# Designing a minibinder for a Rhodococcus DUF1508 domain-containing protein

Target sequence: MTIPSLHTVRLYIARDGFRWHRKAANGRIVSESGEAYTTKGAALEGLSMSNRDTDNYTFIDDTEEQS

Starting binder: MAKRLTIELSKRTARRLRRLVRDVLRRAGGLDAEPLSSSPGFARYIKAASDYLARVVAKGDADEATRRAYDILSGYARILGRFPPKNVRFIVSD

Modelled complex:
């Protein structure tokens, strides 16, 4: 059995565009995007490049509000 | 320990992503529009759809809907590409 991820990386929609943050198990934000991204793909790319040091984090796509 | 990736989606996001992948693969002439029963299968389909759309966008005449699809699927493909498909798990939550 693998050790479960202790972090989550959450992609979400803010008023100024797409943003992400990474949280530790205790809920503390340990990293986050700087400026908002204009497209979802740009945010996913930035998130992927900024979070290269984890093998077992949970990625949460919380952007279904785009209608 | 093997590397793994867990992706959590709402029911709505999962439904929209599956439909998007299916629509793109049908456009590519693929017959792999079967319901996806496994996370590794879905990961492979996302990568395949993204690869197809990269070629379409490279031609320079893709419409807005195609460019949006590529934007989303290529973003996902970049994350997924760091892991063997067998190590990817999709979780659908309310």
């Amino acid at each position: 059995m693998t050790i479960p991820s202790l972090h989550t990386v959450r992609l979400y929609i803010a008023r100024d565009g797409f943003r992400w943050h990474r949280k530790a198990a205790n809920g503390r934000i340990v990293s986050e995007s700087g400026e908002a991204y204009t497209t979802k793909g740009a945010a996913l790319e930035g998130l992927s490049m900024s979070n290269r040091d984890t093998d077992n984090y949970t990625f949460i796509d919380d952007t279904e509000e785009q209608s | 320990m093997a590397k793994r990736l867990t992706i959590e989606l709402s029911k709505r996001t999962a439904r929209r992503l599956r439909r998007l992948v299916r629509d793109v693969l049908r456009r590519a002439g693929g017959l792999d529009a079967e319901p996806l029963s496994s996370s590794p299968g879905f990961a492979r389909y996302i990568k395949a759809a993204s690869d197809y759309l990269a070629r379409v966008v490279a031609k320079g005449d893709a419409d807005e809907a195609t460019r949006r699809a590529y934007d989303i699927l290529s973003g996902y493909a970049r994350i997924l590409g760091r892991f063997p498909p067998k190590n990817v798990r999709f979780i659908v939550s309310d």

All structures and binding effects described here are computed, not measured.

## Step 1: R16N

What happens to predicted affinity when R16N is introduced into the binder? It rises, and this variant becomes the template, the design on which further swaps are made.

R16, in the binder's first helix, only grazes the target's E64, Q66 and S67, and the shorter, neutral asparagine grazes E64 alone. Elsewhere, binder R4 gains a backbone hydrogen bond to target T54, while binder R12 leaves target E64. These small shifts do not clearly explain the gain.

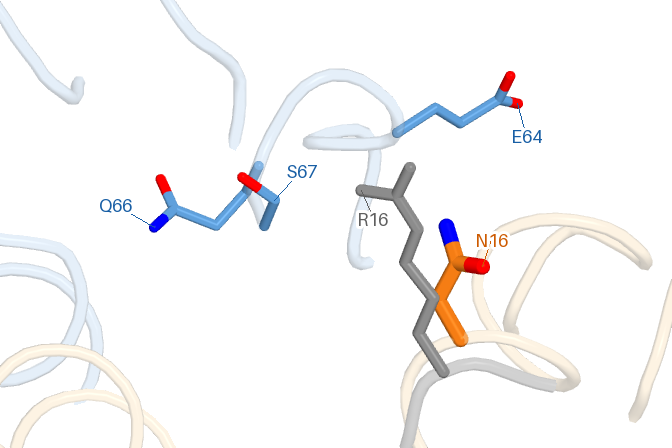
R16N near target E64, Q66 and S67, with the old side chain in gray, the new one in orange and target residues in blue. Dashes in these pictures mark polar contacts in a single prediction; some don't hold up in repeat predictions, and the text doesn't count them.

## Step 2: I79G

Which direction does modelled binding move with I79G? Steeply downward, so the template stands.

I79, in the binder's third helix, rests against target L44 and S48. Glycine merely brushes S48, and binder R82 loses its hydrogen bond to that serine. Removing the side chain probably leaves a hydrophobic gap, and glycine may also loosen the helix.

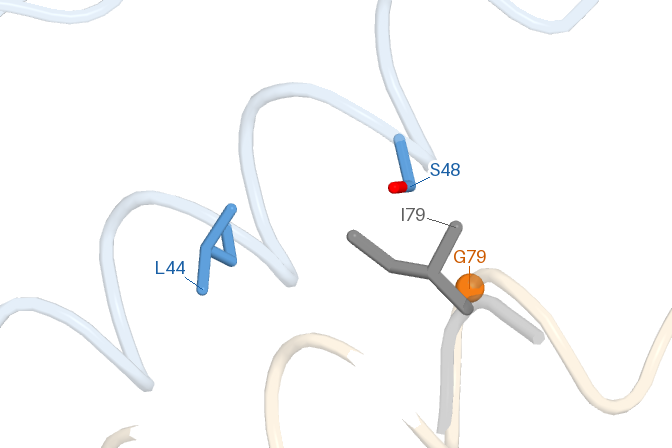
I79G beside target L44 and S48.

## Step 3: Y76E

Is the Y76E variant likely to gain or lose affinity? It is predicted to lose a great deal, and is set aside.

Y76, also in the third helix, lies against target L44 and F59 and hydrogen-bonds to target D61. With glutamate, no reliable bound arrangement emerges. A plausible reason is that it removes the ring from a hydrophobic patch and brings negative charge toward D61.

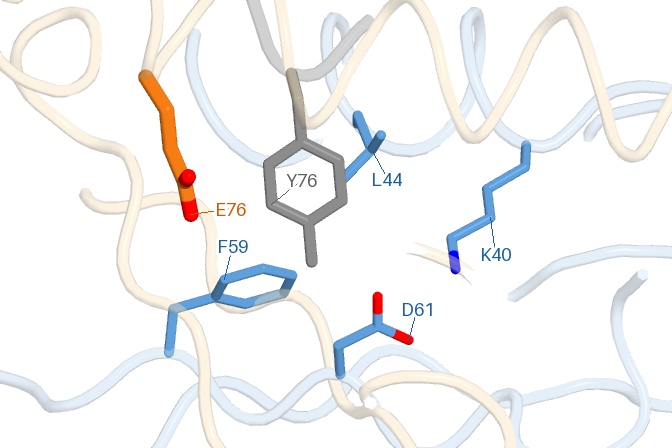
Y76E laid onto the template's pose, with target K40, L44, F59 and D61.

## Step 4: G75D

Does G75D give a binder at least as good as the template? No, it is predicted to fall far short.

Binder G75 makes only slight contact with target G41 and L44, yet the aspartate variant cannot be placed on the target with confidence. The third helix may pass too close here to admit a side chain, especially a charged one.

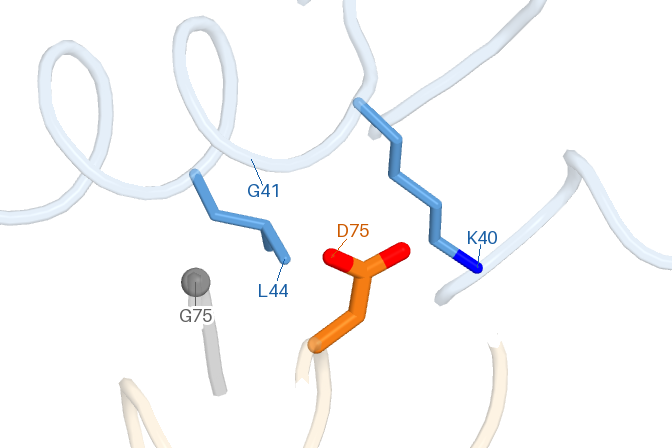
G75D with target K40, G41 and L44.

## Step 5: I72L

Would you keep the I72L variant or drop it? Drop it; predicted binding suffers badly.

Both isoleucine and leucine at this third-helix position lean on target K40. Next door, binder D71 gains packing against target G41 but loses its hydrogen bond to the K40 backbone. The different branching may nudge the helix, though the contacts hardly account for so large a loss.

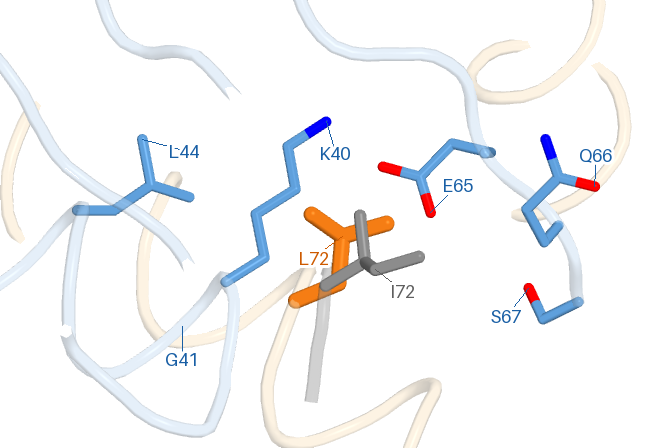
I72L near target K40, G41 and L44.

## Step 6: T6N

What does T6N do to computed affinity? Affinity falls, and the template keeps T6.

This residue sits in the binder's first strand, which pairs with a target strand. Asparagine preserves the backbone hydrogen bonding to target F59 and the contact with T58. Binder L5 comes away from target T54, while binder R12 regains target E64. Threonine, branched next to the backbone, may hold the strand's shape better.

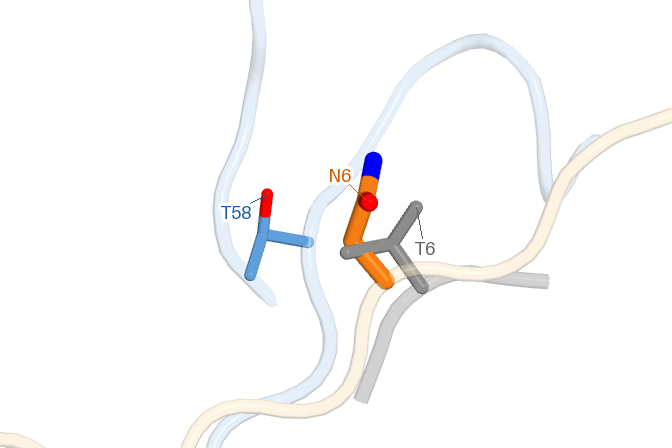
T6N beside target T58.

## Step 7: R4W+E8K+D71P+I79N

Which way does predicted binding go with R4W+E8K+D71P+I79N? Far downward, with no dependable model of the complex, so none of these swaps is kept.

In the template, R4 bonds through its backbone to target T54 and D55, and E8 pairs with target F59 and D61. Binder D71 hydrogen-bonds to target T39 and the K40 and G41 backbone, which proline's side chain cannot do. Asparagine at binder position 79 would bring a polar group to target L44. Either could hurt, but their effects cannot be separated.

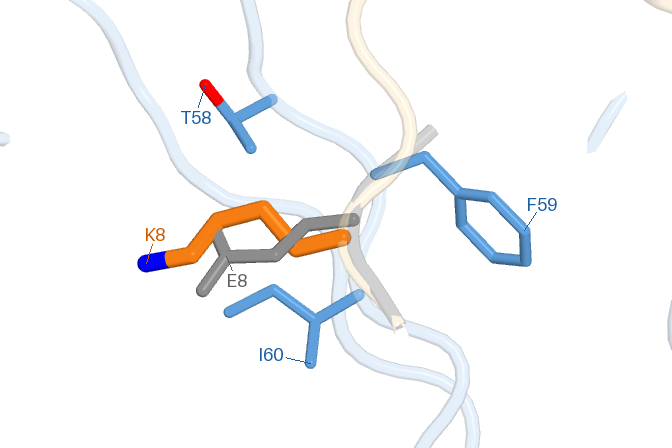
E8K with target T58, F59 and I60.

## Step 8: L5Y+T13I+G75Q+R78Y

Should L5Y+T13I+G75Q+R78Y be expected to gain or lose affinity? A heavy loss is predicted, and the template stays.

The variant finds no convincing position on the target. Beforehand, binder L5 touches target T54, binder T13 skims target D61 and E64, and binder R78 forms a salt bridge with target E45. Glutamine replacing G75 may crowd the interface, as suspected in step 4, but it is not tested alone.

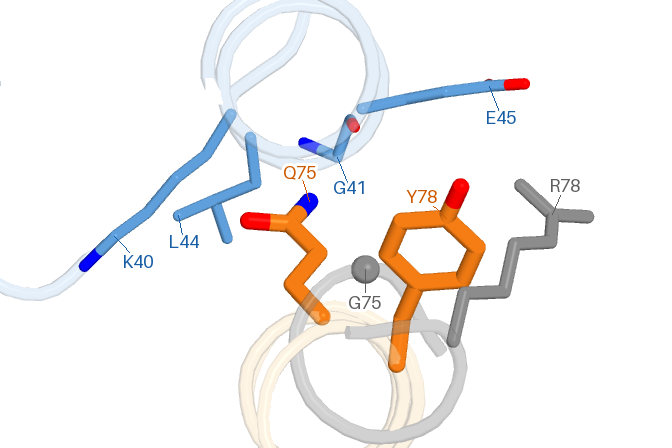
G75Q and R78Y with target K40, G41, L44 and E45.

## Step 9: T6V+D71N+Y76F+R82L

With the template as the bar, does T6V+D71N+Y76F+R82L clear it? No, its predicted binding is far weaker, and how it would sit on the target is uncertain.

Each swap trims polar chemistry. Valine removes the hydroxyl beside target T58, and asparagine removes the charge near target T39. Phenylalanine lacks the hydroxyl that reaches target D61, and leucine cannot reproduce binder R82's hydrogen bond to target S48. The losses may add up, with no single culprit identifiable.

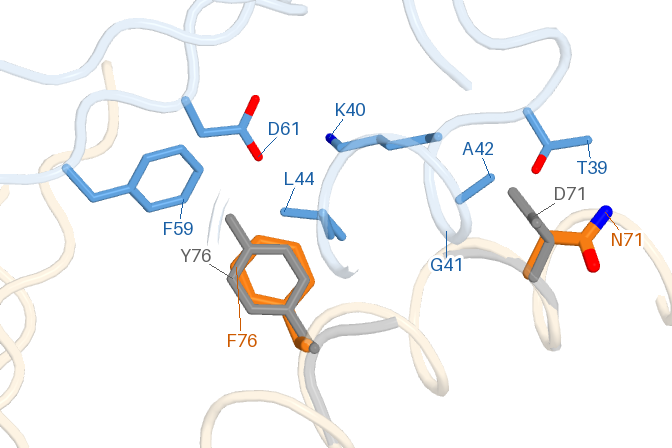
D71N and Y76F laid onto the template's pose, with target T39, K40, G41, L44, F59 and D61.

## Step 10: T6G+N16E+G75H+R82Y

Is T6G+N16E+G75H+R82Y one to keep or to drop? Drop it; modelled binding is much poorer, and no trustworthy complex forms.

Glycine could slacken the binder strand paired with target F59, and glutamate brings like charge toward target E64. Histidine adds bulk near target G41 and L44, while tyrosine replaces the arginine bonded to target S48. Any of these might contribute.

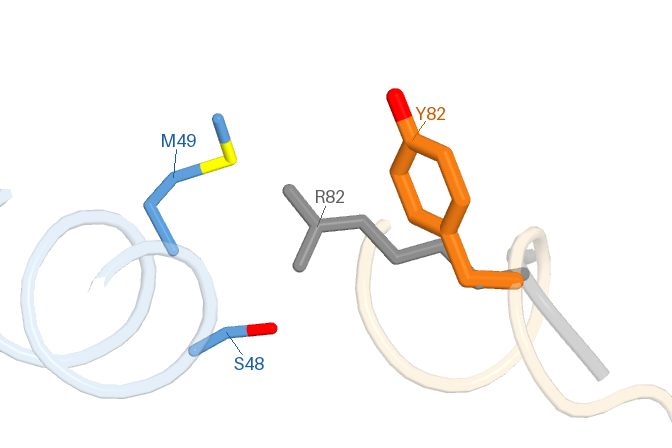
R82Y laid onto the template's pose, with target S48 and M49.

## Step 11: T6Y

How does predicted affinity respond to T6Y? It falls, leaving the template unchanged.

Tyrosine still touches target T58 and pairs with F59. Binder R82 and F83 pick up contacts with target T54 and D55, respectively, but binder R4 loses its backbone bonds to those residues, and binder D71 no longer nestles against target T39. Like asparagine, tyrosine lacks threonine's branching near the backbone, which may matter more than size.

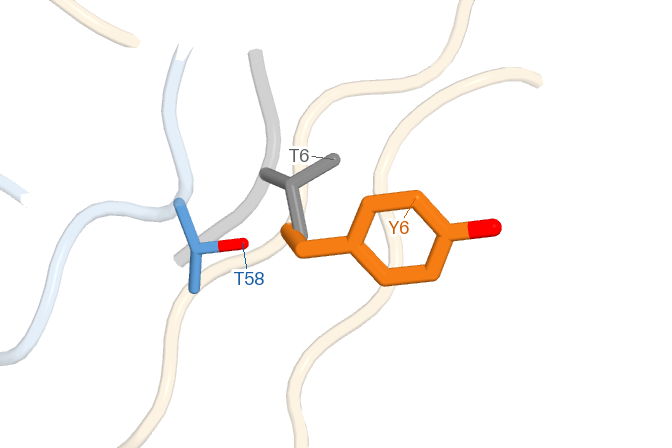
T6Y beside target T58.

## Step 12: I7V+E8R+L9M+T13N

Where does computed binding move with I7V+E8R+L9M+T13N? Upward, and all four swaps enter the template.

Along the binder strand, V7 retains contact with target F59, and M9 with target D61. Binder R8 keeps the backbone pairing but lies against target T58 instead of I60, and its positive charge may suit this acidic stretch. In the first helix, N13 hydrogen-bonds to target D61 and the backbone of D61 and T63, where threonine hardly made contact.

That network could outweigh the loss of binder R4's bonds to target T54 and D55 and of binder L5's contact with T54. The credit, however, belongs to the group.

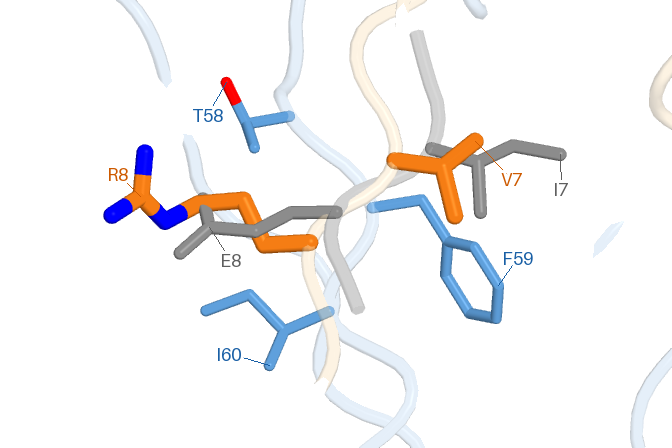
E8R and I7V with target T58, F59 and I60.

## Step 13: K3P

Is a gain or a loss of affinity likely with K3P? Neither; predicted affinity roughly holds, and the template retains K3.

In the binder's opening loop, lysine rests on target D55, whereas proline only brushes T54 and D55. Binder R4 recovers a backbone bond to D55, and binder L5 returns to T54, perhaps compensating.

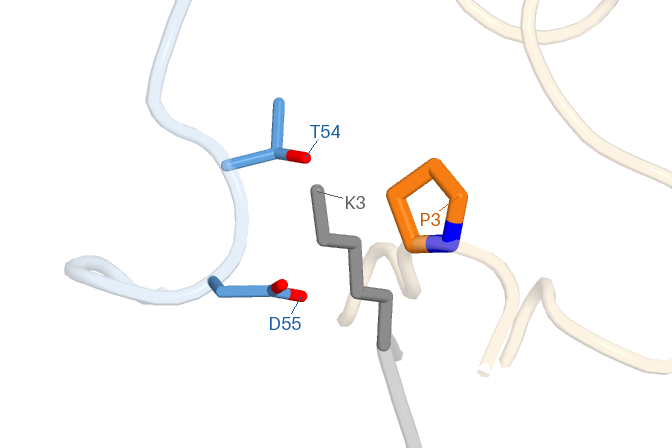
K3P near target T54 and D55.

## Step 14: S50A

Does S50A at least equal the template? Yes, it about matches it in predicted binding, though it is not carried forward.

Position 50 lies in the binder's second helix, where neither serine nor alanine makes lasting contact with the target. Losing the hydroxyl apparently costs the interface little.

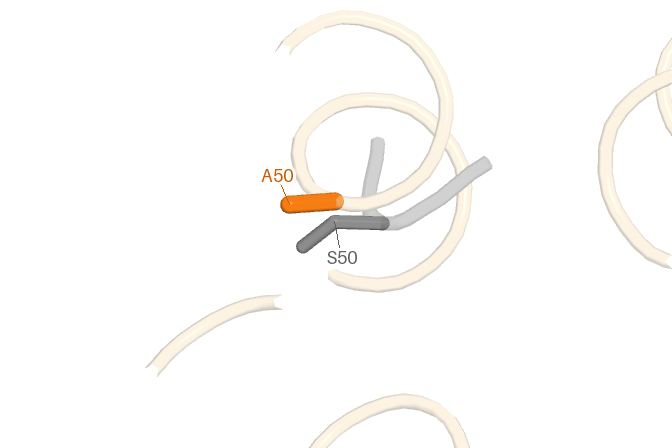
S50A, with no target residue close enough to be drawn.

## Step 15: M9H+I72S+R78H+F83Y

Would you hold on to M9H+I72S+R78H+F83Y or let it go? Let it go; predicted binding drops sharply, with no credible bound structure.

The binder's M9, I72, R78 and F83 originally lie against target D61, K40, E45 and T54, respectively. Serine would offer little surface to the hydrocarbon stem of K40, and step 5 suggests that position 72 is sensitive. Still, the other swaps could share the blame.

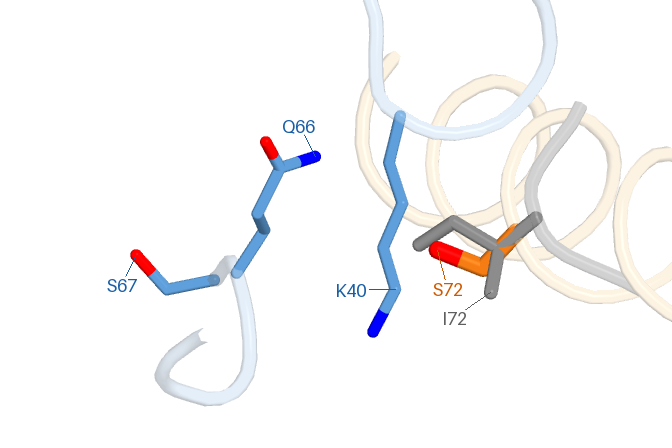
I72S with target K40, Q66 and S67.

## Step 16: I79L

What becomes of predicted affinity when I79L is introduced? It rises, and this variant becomes the template.

Isoleucine packs against target L44, while leucine settles against S48 and F59. Binder R4 regains backbone bonds to target T54 and D55, and binder L5 meets T54 again, although binder R82 gives up its bond to S48. Taken with the glycine result, this suggests that the site rewards hydrophobic bulk, with leucine's shape better able to reach F59.

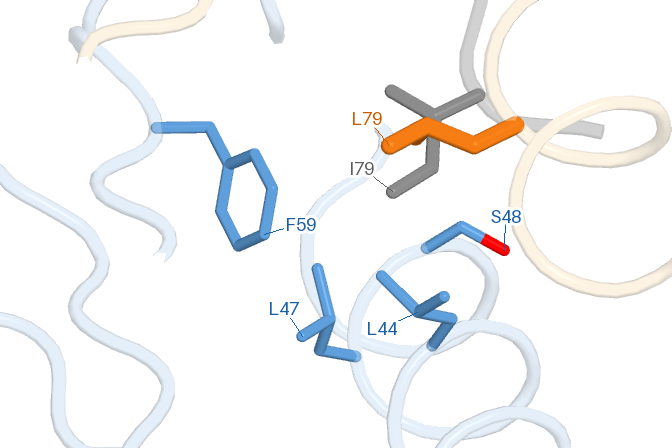
I79L among target L44, L47, S48 and F59.

## Step 17: R78A

In which direction does R78A push modelled binding? Neither; it stays about flat, and R78 remains in the template.

Alanine gives up the salt bridge to target E45 and only skims E45 and S48. Binder R4 also loses its backbone bond to target T54. The salt bridge seems to contribute little, perhaps because water competes for the charges.

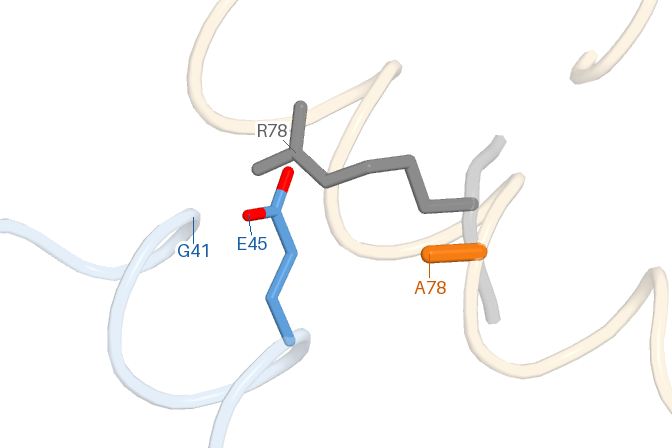
R78A near target G41 and E45.

## Step 18: A2I+L5I+N13D+F83Y

Is A2I+L5I+N13D+F83Y likely to gain or lose affinity? It is predicted to lose a lot, so the template is unchanged.

Binder I2 loses alanine's faint contact with target D55, and binder I5 and Y83 leave target T54, only grazing Y57 and, for I5, F59. Binder D13 bonds to the target's E64 backbone, but abandons asparagine's bonds to D61 and puts negative charge near D61 and E64. Binder K3 gains a salt bridge to target D55, while binder R4 loses its backbone bonds. Repulsion is a plausible contributor, though no variant isolates it.

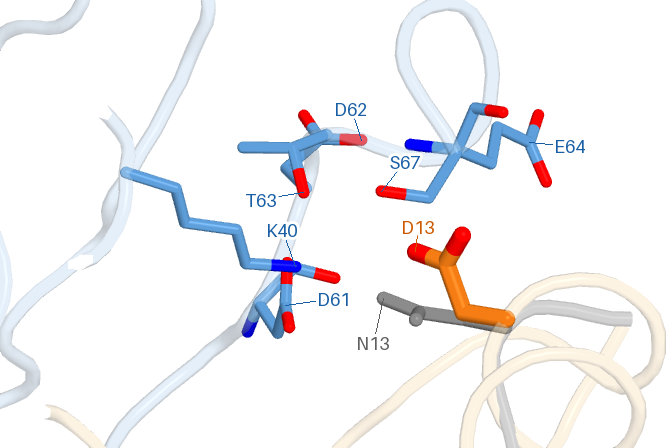
N13D with target D61, D62, T63 and E64.

## What does this target want from a binder?

The best design carries I7V+E8R+L9M+T13N+R16N+I79L. Its predicted binding is far better than the starting binder's, and its interface is modelled with confidence.

Final binder: MAKRLTVRMSKRNARNLRRLVRDVLRRAGGLDAEPLSSSPGFARYIKAASDYLARVVAKGDADEATRRAYDILSGYARLLGRFPPKNVRFIVSD

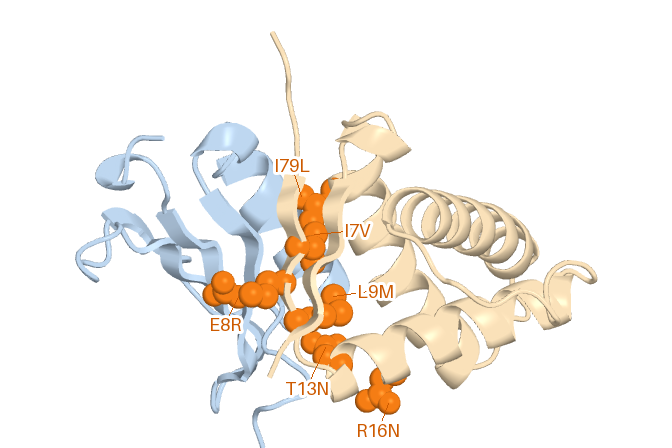
The whole final complex, with the target in pale blue, the binder in pale orange and the side chains that differ from the start as orange spheres.

The predictions favor a binder strand whose positions 6 and 8 pair with the backbone of target F59 and D61. Threonine does better at 6 than asparagine or tyrosine. V7, R8, M9 and N13 are supported as a set, with the neutral N13 hydrogen-bonding to target D61. At binder position 16, asparagine is preferred to arginine.

On the binder's third helix, they favor isoleucine at 72 against target K40, glycine at 75, tyrosine at 76 spanning target L44, F59 and D61, and leucine at 79 against target S48 and F59. Binder D71 hydrogen-bonds to target T39 and G41, though it is never swapped alone. Binder positions 3, 50 and 78 tolerate the swaps tried singly.

The predictions argue against adding a side chain at binder position 75, removing the one at 79, or reshaping I72 even to leucine. They also discourage placing acidic side chains near the target's D61 and E64.